# Side-chain swaps in a minibinder against a fungal TUDOR domain protein

The target is the hypervirulence associated protein TUDOR domain-containing protein from Dikarya, or possibly one domain of it.

Target sequence: MPEDVKSKGGATIEKGDTVRAPYRGGKHEGQVEQIVTDEKQARNLDAKGASHAPAVVFHDQNNKKVAHKPETVTDVDKE

Starting minibinder, 80 residues: SYLEQYAEFLADDLFDAVVAGDEKELKKLRKDIRKNLKKEEALEALLNAVREKHGRKGKSEFAEIFIINLVRRTSKLVHQ

All structures and effects here come from computational predictions assessed at the interface, not from measurements.

## Around target Arg24 and His68

The first mutant swaps Leu29 to Phe in the binder's second helix, where the leucine rests against target Arg24. Predicted binding strength is lower than for the starting design, which remains the template, the best design so far on which each mutant is built. The ring still meets Arg24, but binder Asp32 no longer lies against that arginine, so the extra bulk may disturb their fit.

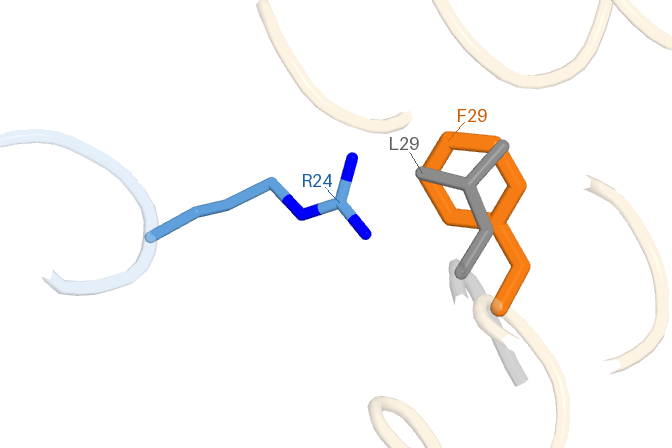
Leu29 to Phe is shown beside target Arg24, with the old side chain gray, the new one orange and the target's residues blue. Each close-up shows one of several predicted models, with close polar atoms joined by dashes; the text goes by what most predictions agree on, which may be fewer bonds.

Next is Gln5 to Asp in the first helix. The glutamine lies against target His68, Lys69 and Thr72 and hydrogen-bonds to the backbone of Gly49 and Lys69. This mutant is predicted to bind more tightly, and it becomes the template. Asp5 gives up the Gly49 bond, keeps the rest and adds hydrogen bonds to target His68 and Thr72, while binder Ser1 gains one to target Glu71. A short carboxylate probably suits the closely spaced donors here.

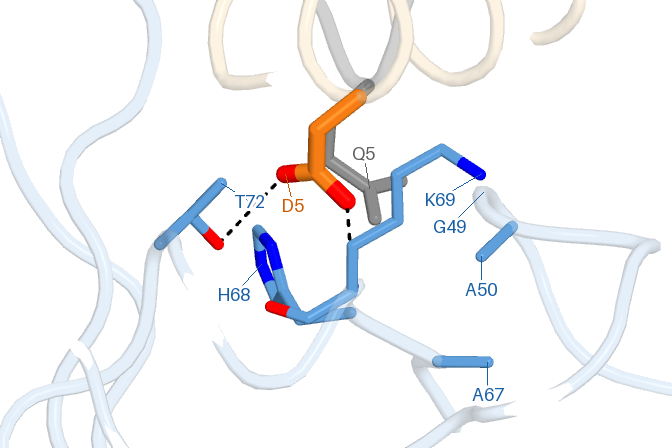
Gln5 to Asp is shown among target Gly49, His68, Lys69 and Thr72.

## The target loop from Lys48 to Ser51

Asp12 to Gln comes together with Leu29 to Glu. Asp12, in the first helix, touches target Lys48 and hydrogen-bonds to the Gly49 backbone, while Leu29 leans on target Arg24. Binding-wise, the pair is predicted to be badly impaired. Gln12 keeps the same contacts and Glu29 forms a salt bridge with Arg24, so the contacts offer no clear explanation, and neither swap can be blamed alone.

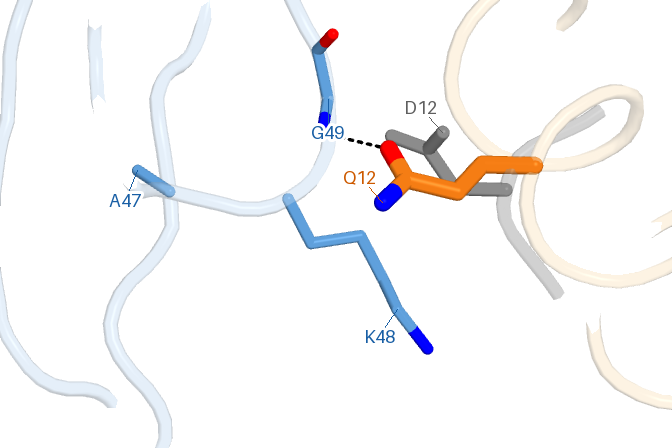
Asp12 to Gln is shown with target Ala47, Lys48 and Gly49.

Another mutant combines Glu8 to Trp in the first helix with Lys57 to Val in the third. Glu8 lies along target Gly49 and Ala50 and hydrogen-bonds to the side chain and backbone of Ser51. Binder Lys57 only grazes target Leu45. Computed binding strength falls far below the template's. Trp8 touches Ser51 without those hydrogen bonds, and Val57 hardly reaches the target. Losing the polar grip on the loop is a plausible cost, though the valine may contribute.

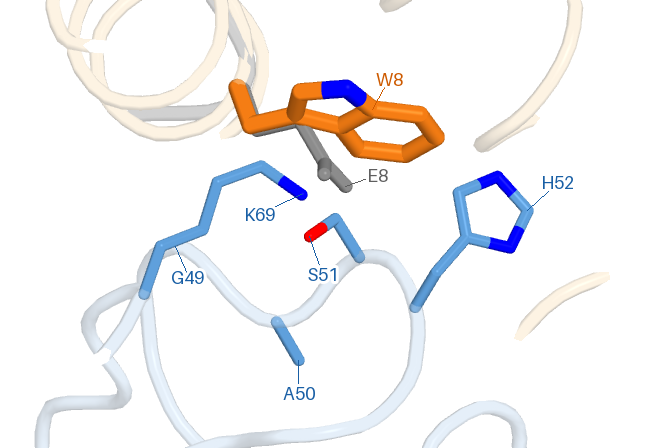
Glu8 to Trp is shown against target Gly49, Ala50, Ser51 and His52.

Glu8 to Phe, on its own, replaces the same hydrogen-bonding partner of target Ser51. This mutant is expected to bind less tightly than the template. The phenyl ring sits against Ser51 but cannot hydrogen-bond to it, which suggests that nonpolar contact is a poor substitute at this loop.

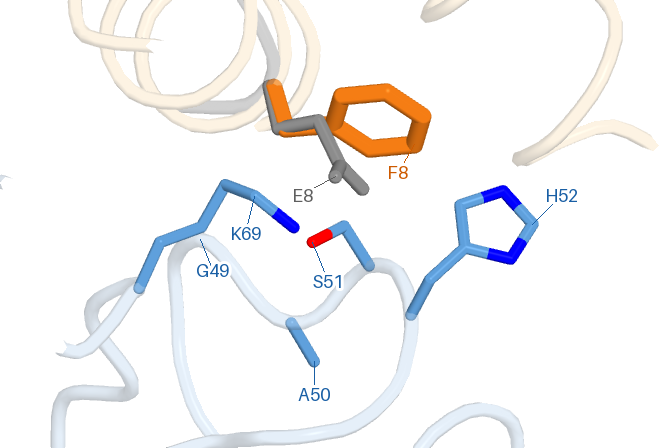
Glu8 to Phe is shown near target Gly49, Ala50 and Ser51.

## The binder's N-terminus and the patch at target Tyr23

Tyr2 to Glu changes the start of the first helix, where the tyrosine contacts target Pro22 and Thr72. In terms of predicted binding, the mutant is essentially unchanged, and the template keeps Tyr2. Glu2 still touches Thr72 and forms a salt bridge with target Lys8, but binder Asp5 loses its hydrogen bond to Thr72. The gains and losses may simply cancel.

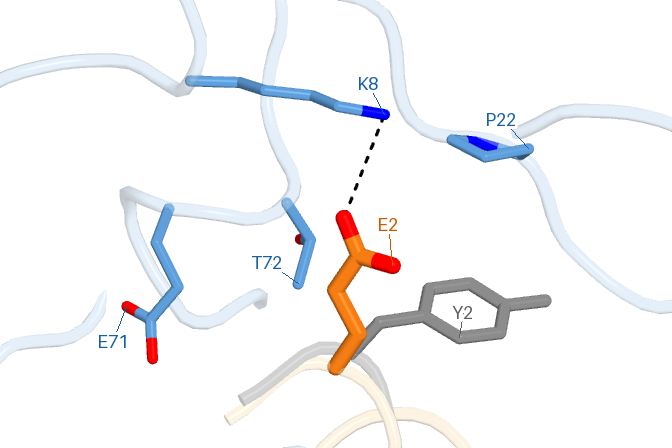
Tyr2 to Glu is shown with target Lys8, Pro22, Glu71 and Thr72.

Asp13 to Glu is paired with Glu52 to Asn. From the first helix, Asp13 hydrogen-bonds to target Tyr23 and makes salt bridges with Arg24 and Lys48. From the third, Glu52 pairs with target Arg43 and hydrogen-bonds to target His52. Modelled binding strength is far lower than for the template. Both new side chains only brush the target, so polar contacts disappear at separate sites, and either loss could matter.

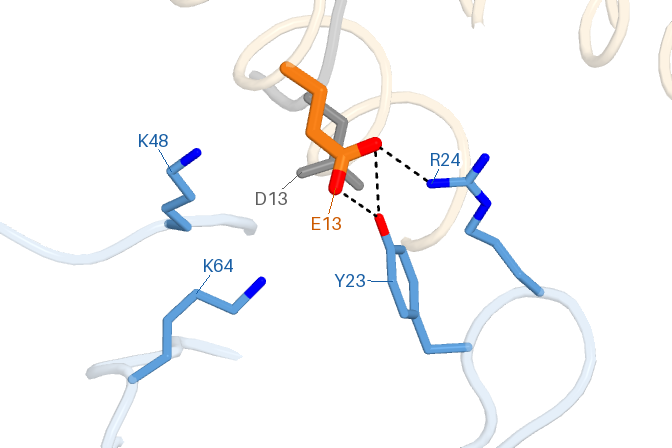
Asp13 to Glu is shown with target Tyr23, Arg24, Lys48 and Lys64.

Ser1 to Lys alters the binder's first residue, whose backbone hydrogen-bonds to target Glu71. The prediction is that this mutant binds much less tightly than the template. Lys1 lies against Glu71, with neither the original hydrogen bond nor a salt bridge. A larger side chain may shift the terminus out of position, and a nearby opposite charge is no guarantee of pairing.

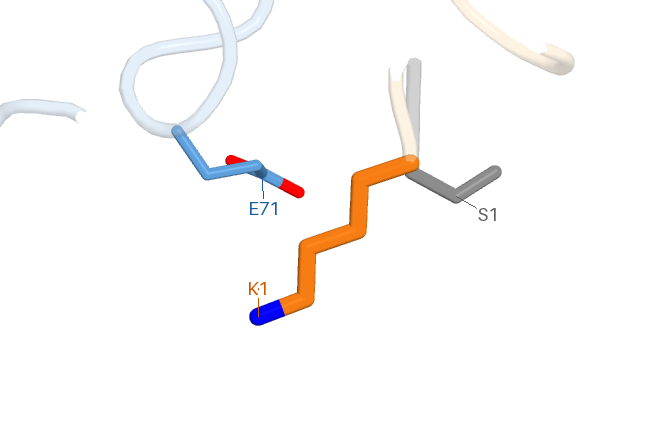
Ser1 to Lys is shown next to target Glu71.

Asp13 to Trp and Asp32 to Tyr put aromatic rings in the first and second helices. Asp13 engages target Tyr23, Arg24 and Lys48, and Asp32 also touches that arginine. Binding-wise, this mutant is computed to be severely impaired. It has no reliable predicted placement on the target, so its contacts cannot be read. Replacing small acids with bulky neutral groups beside a positive patch is a likely cause.

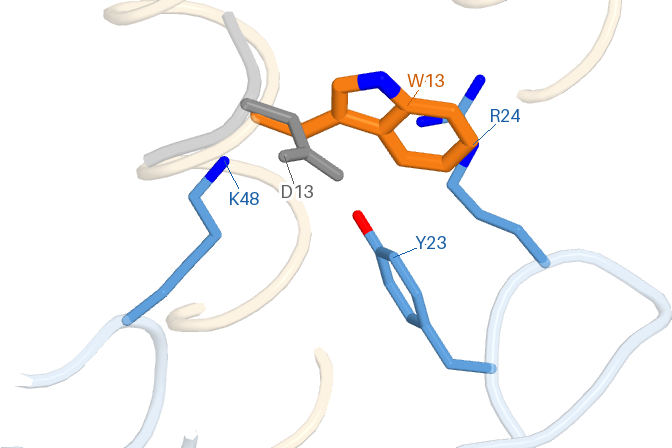
Asp13 to Trp is shown near target Tyr23, Arg24 and Lys48, with the mutant overlaid on the template's pose.

## Near target Ser51, His52 and Lys69

Glu8 to Tyr returns to the binder residue that follows target Gly49 and Ala50 and bonds to Ser51. Predicted binding strength is far below the template's. Tyr8 touches Gly49 and Ser51 and finds a hydrogen bond to target His52, but makes none to Ser51. Trp, Phe and Tyr all share that loss, which points to the glutamate's bonds with Ser51 as the feature worth keeping.

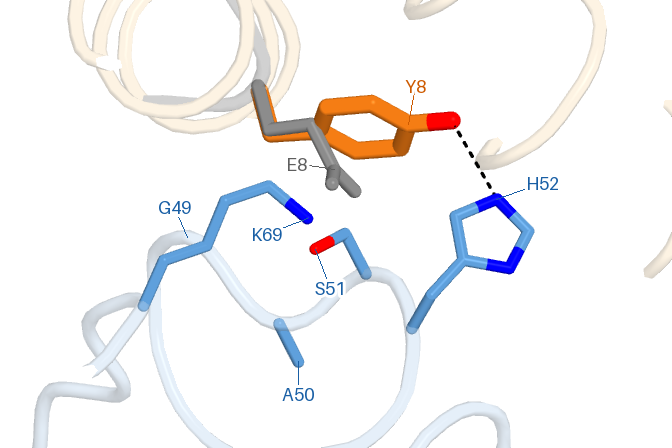
Glu8 to Tyr is shown alongside target Gly49, Ser51 and His52.

Glu4 to Trp, in the first helix, comes with Glu52 to Gln. Glu4 rests on target Lys69, while Glu52 engages target Arg43 and His52. This mutant is modelled as binding far less tightly than the template. Trp4 only skims Lys69, and Gln52 has faint contact with His52 and no salt bridge. Each swap removes an acid beside a basic target residue, so weaker electrostatic attraction may be involved at either site.

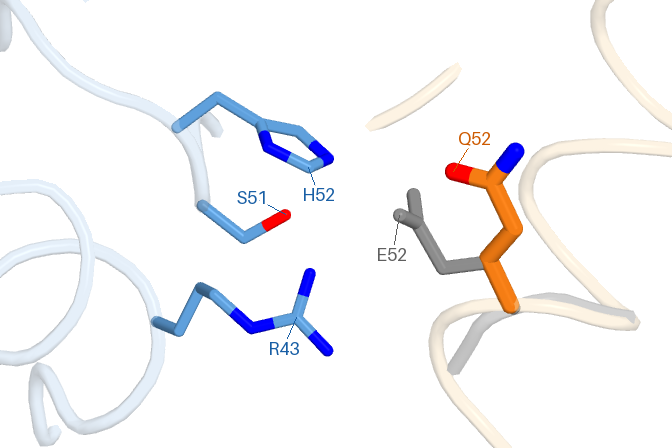
Glu52 to Gln is shown with target Arg43, Ser51 and His52.

## From target Arg24 across to Lys8 and Glu71

Asp13 to Glu now appears alone, lengthening the acid that meets target Tyr23, Arg24 and Lys48. As for binding, the mutant is predicted to be impaired. Glu13 keeps a hydrogen bond to Tyr23 but loses the salt bridges, so one extra methylene apparently misplaces the charge. The drop is smaller than when Glu52 to Asn accompanies it, which suggests that the asparagine carries its own cost.

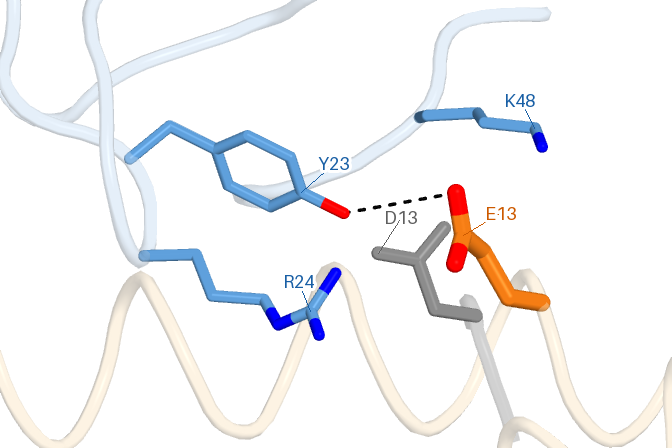
Asp13 to Glu is shown among target Tyr23, Arg24 and Lys48.

Tyr2 to Leu is combined with Asp13 to Pro. The tyrosine sits against target Pro22 and Thr72, and the aspartate against target Tyr23, Arg24 and Lys48. Expected binding strength is far lower than for the template, and no trustworthy bound arrangement emerges. Proline removes the charge and tends to break helices, making it the natural suspect, although the leucine is not tested separately.

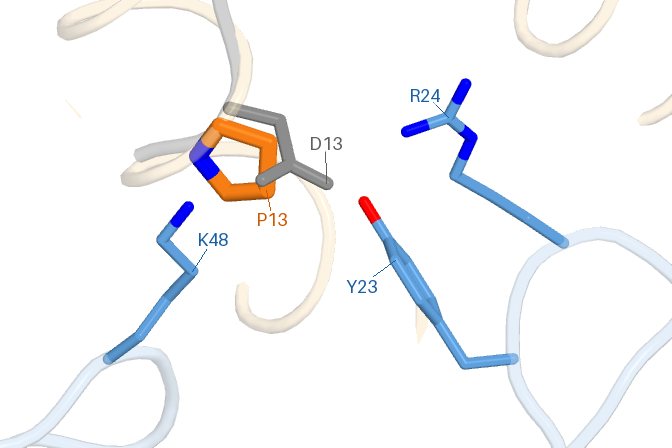
Asp13 to Pro is shown by target Tyr23, Arg24 and Lys48, with the mutant superimposed on the template's pose.

Tyr2 to Glu returns, this time with Gly55 to Glu in the third helix. Tyr2 contacts target Pro22 and Thr72, whereas Gly55 has no consistent contact with the target. This mutant is predicted to bind more tightly, and both swaps join Asp5 in the template.

Glu2 again pairs with target Lys8 and touches Thr72, while Glu55 finds no steady partner on the target. Since Tyr2 to Glu alone is neutral, Glu55 appears to make the difference, at least alongside Glu2. The contacts do not explain why. Replacing glycine may steady the helix, or the added charge may favor the target's basic surface from a distance.

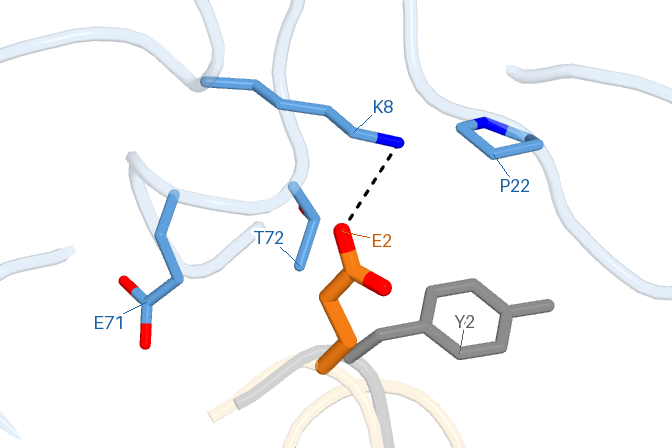
Tyr2 to Glu is shown amid target Lys8, Pro22, Glu71 and Thr72.

Ser1 to Thr adds a methyl group to the binder residue whose backbone bonds to target Glu71. Binding-wise, it is computed to be impaired relative to the new template. The backbone hydrogen bond survives, and the contacts give no reason for the drop. Taken with the lysine result, it hints that this terminus prefers a small side chain.

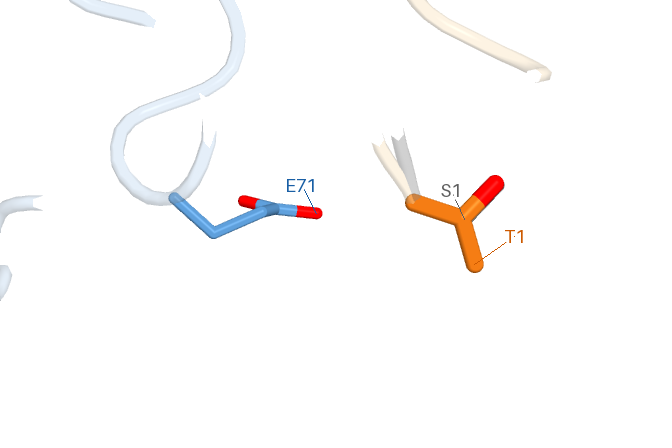
Ser1 to Thr is shown beside target Glu71.

## The surface around target His68

Phe9 to His changes a central residue of the first helix. Its ring contacts target Tyr23, His28, Lys48, Gly49, Val66, Ala67 and His68, and its backbone hydrogen-bonds to Tyr23. Predicted binding strength is about level with the template, so Phe9 stays. His9 loses contact with Lys48 and Val66 but hydrogen-bonds to target His68 and the Ala67 backbone. These polar bonds seem to compensate for the smaller ring's reduced packing.

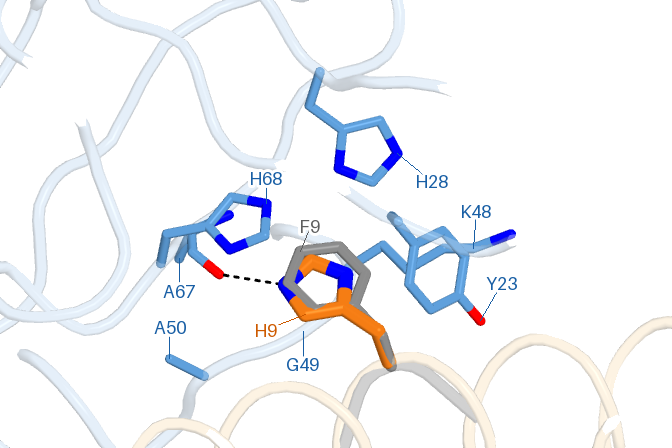
Phe9 to His is shown with target Tyr23, His28, Lys48, Ala67 and His68.

Asp5 to Glu is paired with Glu52 to Val. In this template, Asp5 hydrogen-bonds to target His68 and the Lys69 backbone and touches Thr72, while Glu52 bonds to target His52. The mutant is expected to bind less tightly than the template. Glu5 keeps those contacts and adds a hydrogen bond to Thr72, but Val52 has no lasting target contact, and binder Ser1 and Glu2 lose their links to target Glu71 and Lys8. The longer acid may displace the N-terminus, though its effect cannot be separated from the valine's.

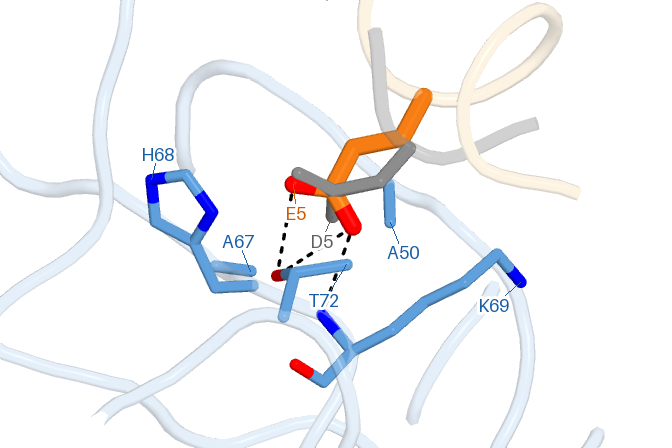
Asp5 to Glu is shown near target His68, Lys69 and Thr72.

## The whole interface

The best design carries Tyr2 to Glu, Gln5 to Asp and Gly55 to Glu. It is predicted to bind far better than the starting design, with a confidently modelled interface.

Final sequence: SELEDYAEFLADDLFDAVVAGDEKELKKLRKDIRKNLKKEEALEALLNAVREKHERKGKSEFAEIFIINLVRRTSKLVHQ

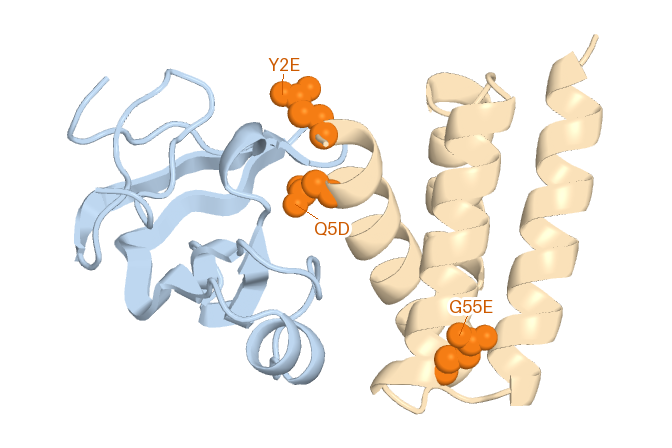
The final complex is shown with the target pale blue, the binder pale orange and the side chains that differ from the start as orange spheres.

The predictions favor an acidic first helix built around a ring at position 9, where Phe and His serve about equally. Short acids suit position 5, facing target His68 and Lys69, and position 13, facing target Tyr23, Arg24 and Lys48. Position 8 favors a glutamate that hydrogen-bonds to target Ser51. Around that core, the preferred binder keeps a small Ser1, Leu29 against target Arg24 and probably Glu52 beside target His52. It also has Glu rather than Gly at position 55, in combination with Glu2.

The predictions argue against aromatics at binder positions 8 and 29, larger residues at position 1, and even the conservative Asp13 to Glu. Against this lysine- and arginine-rich surface, they favor negative charge on side chains of the length that lets it meet its partners.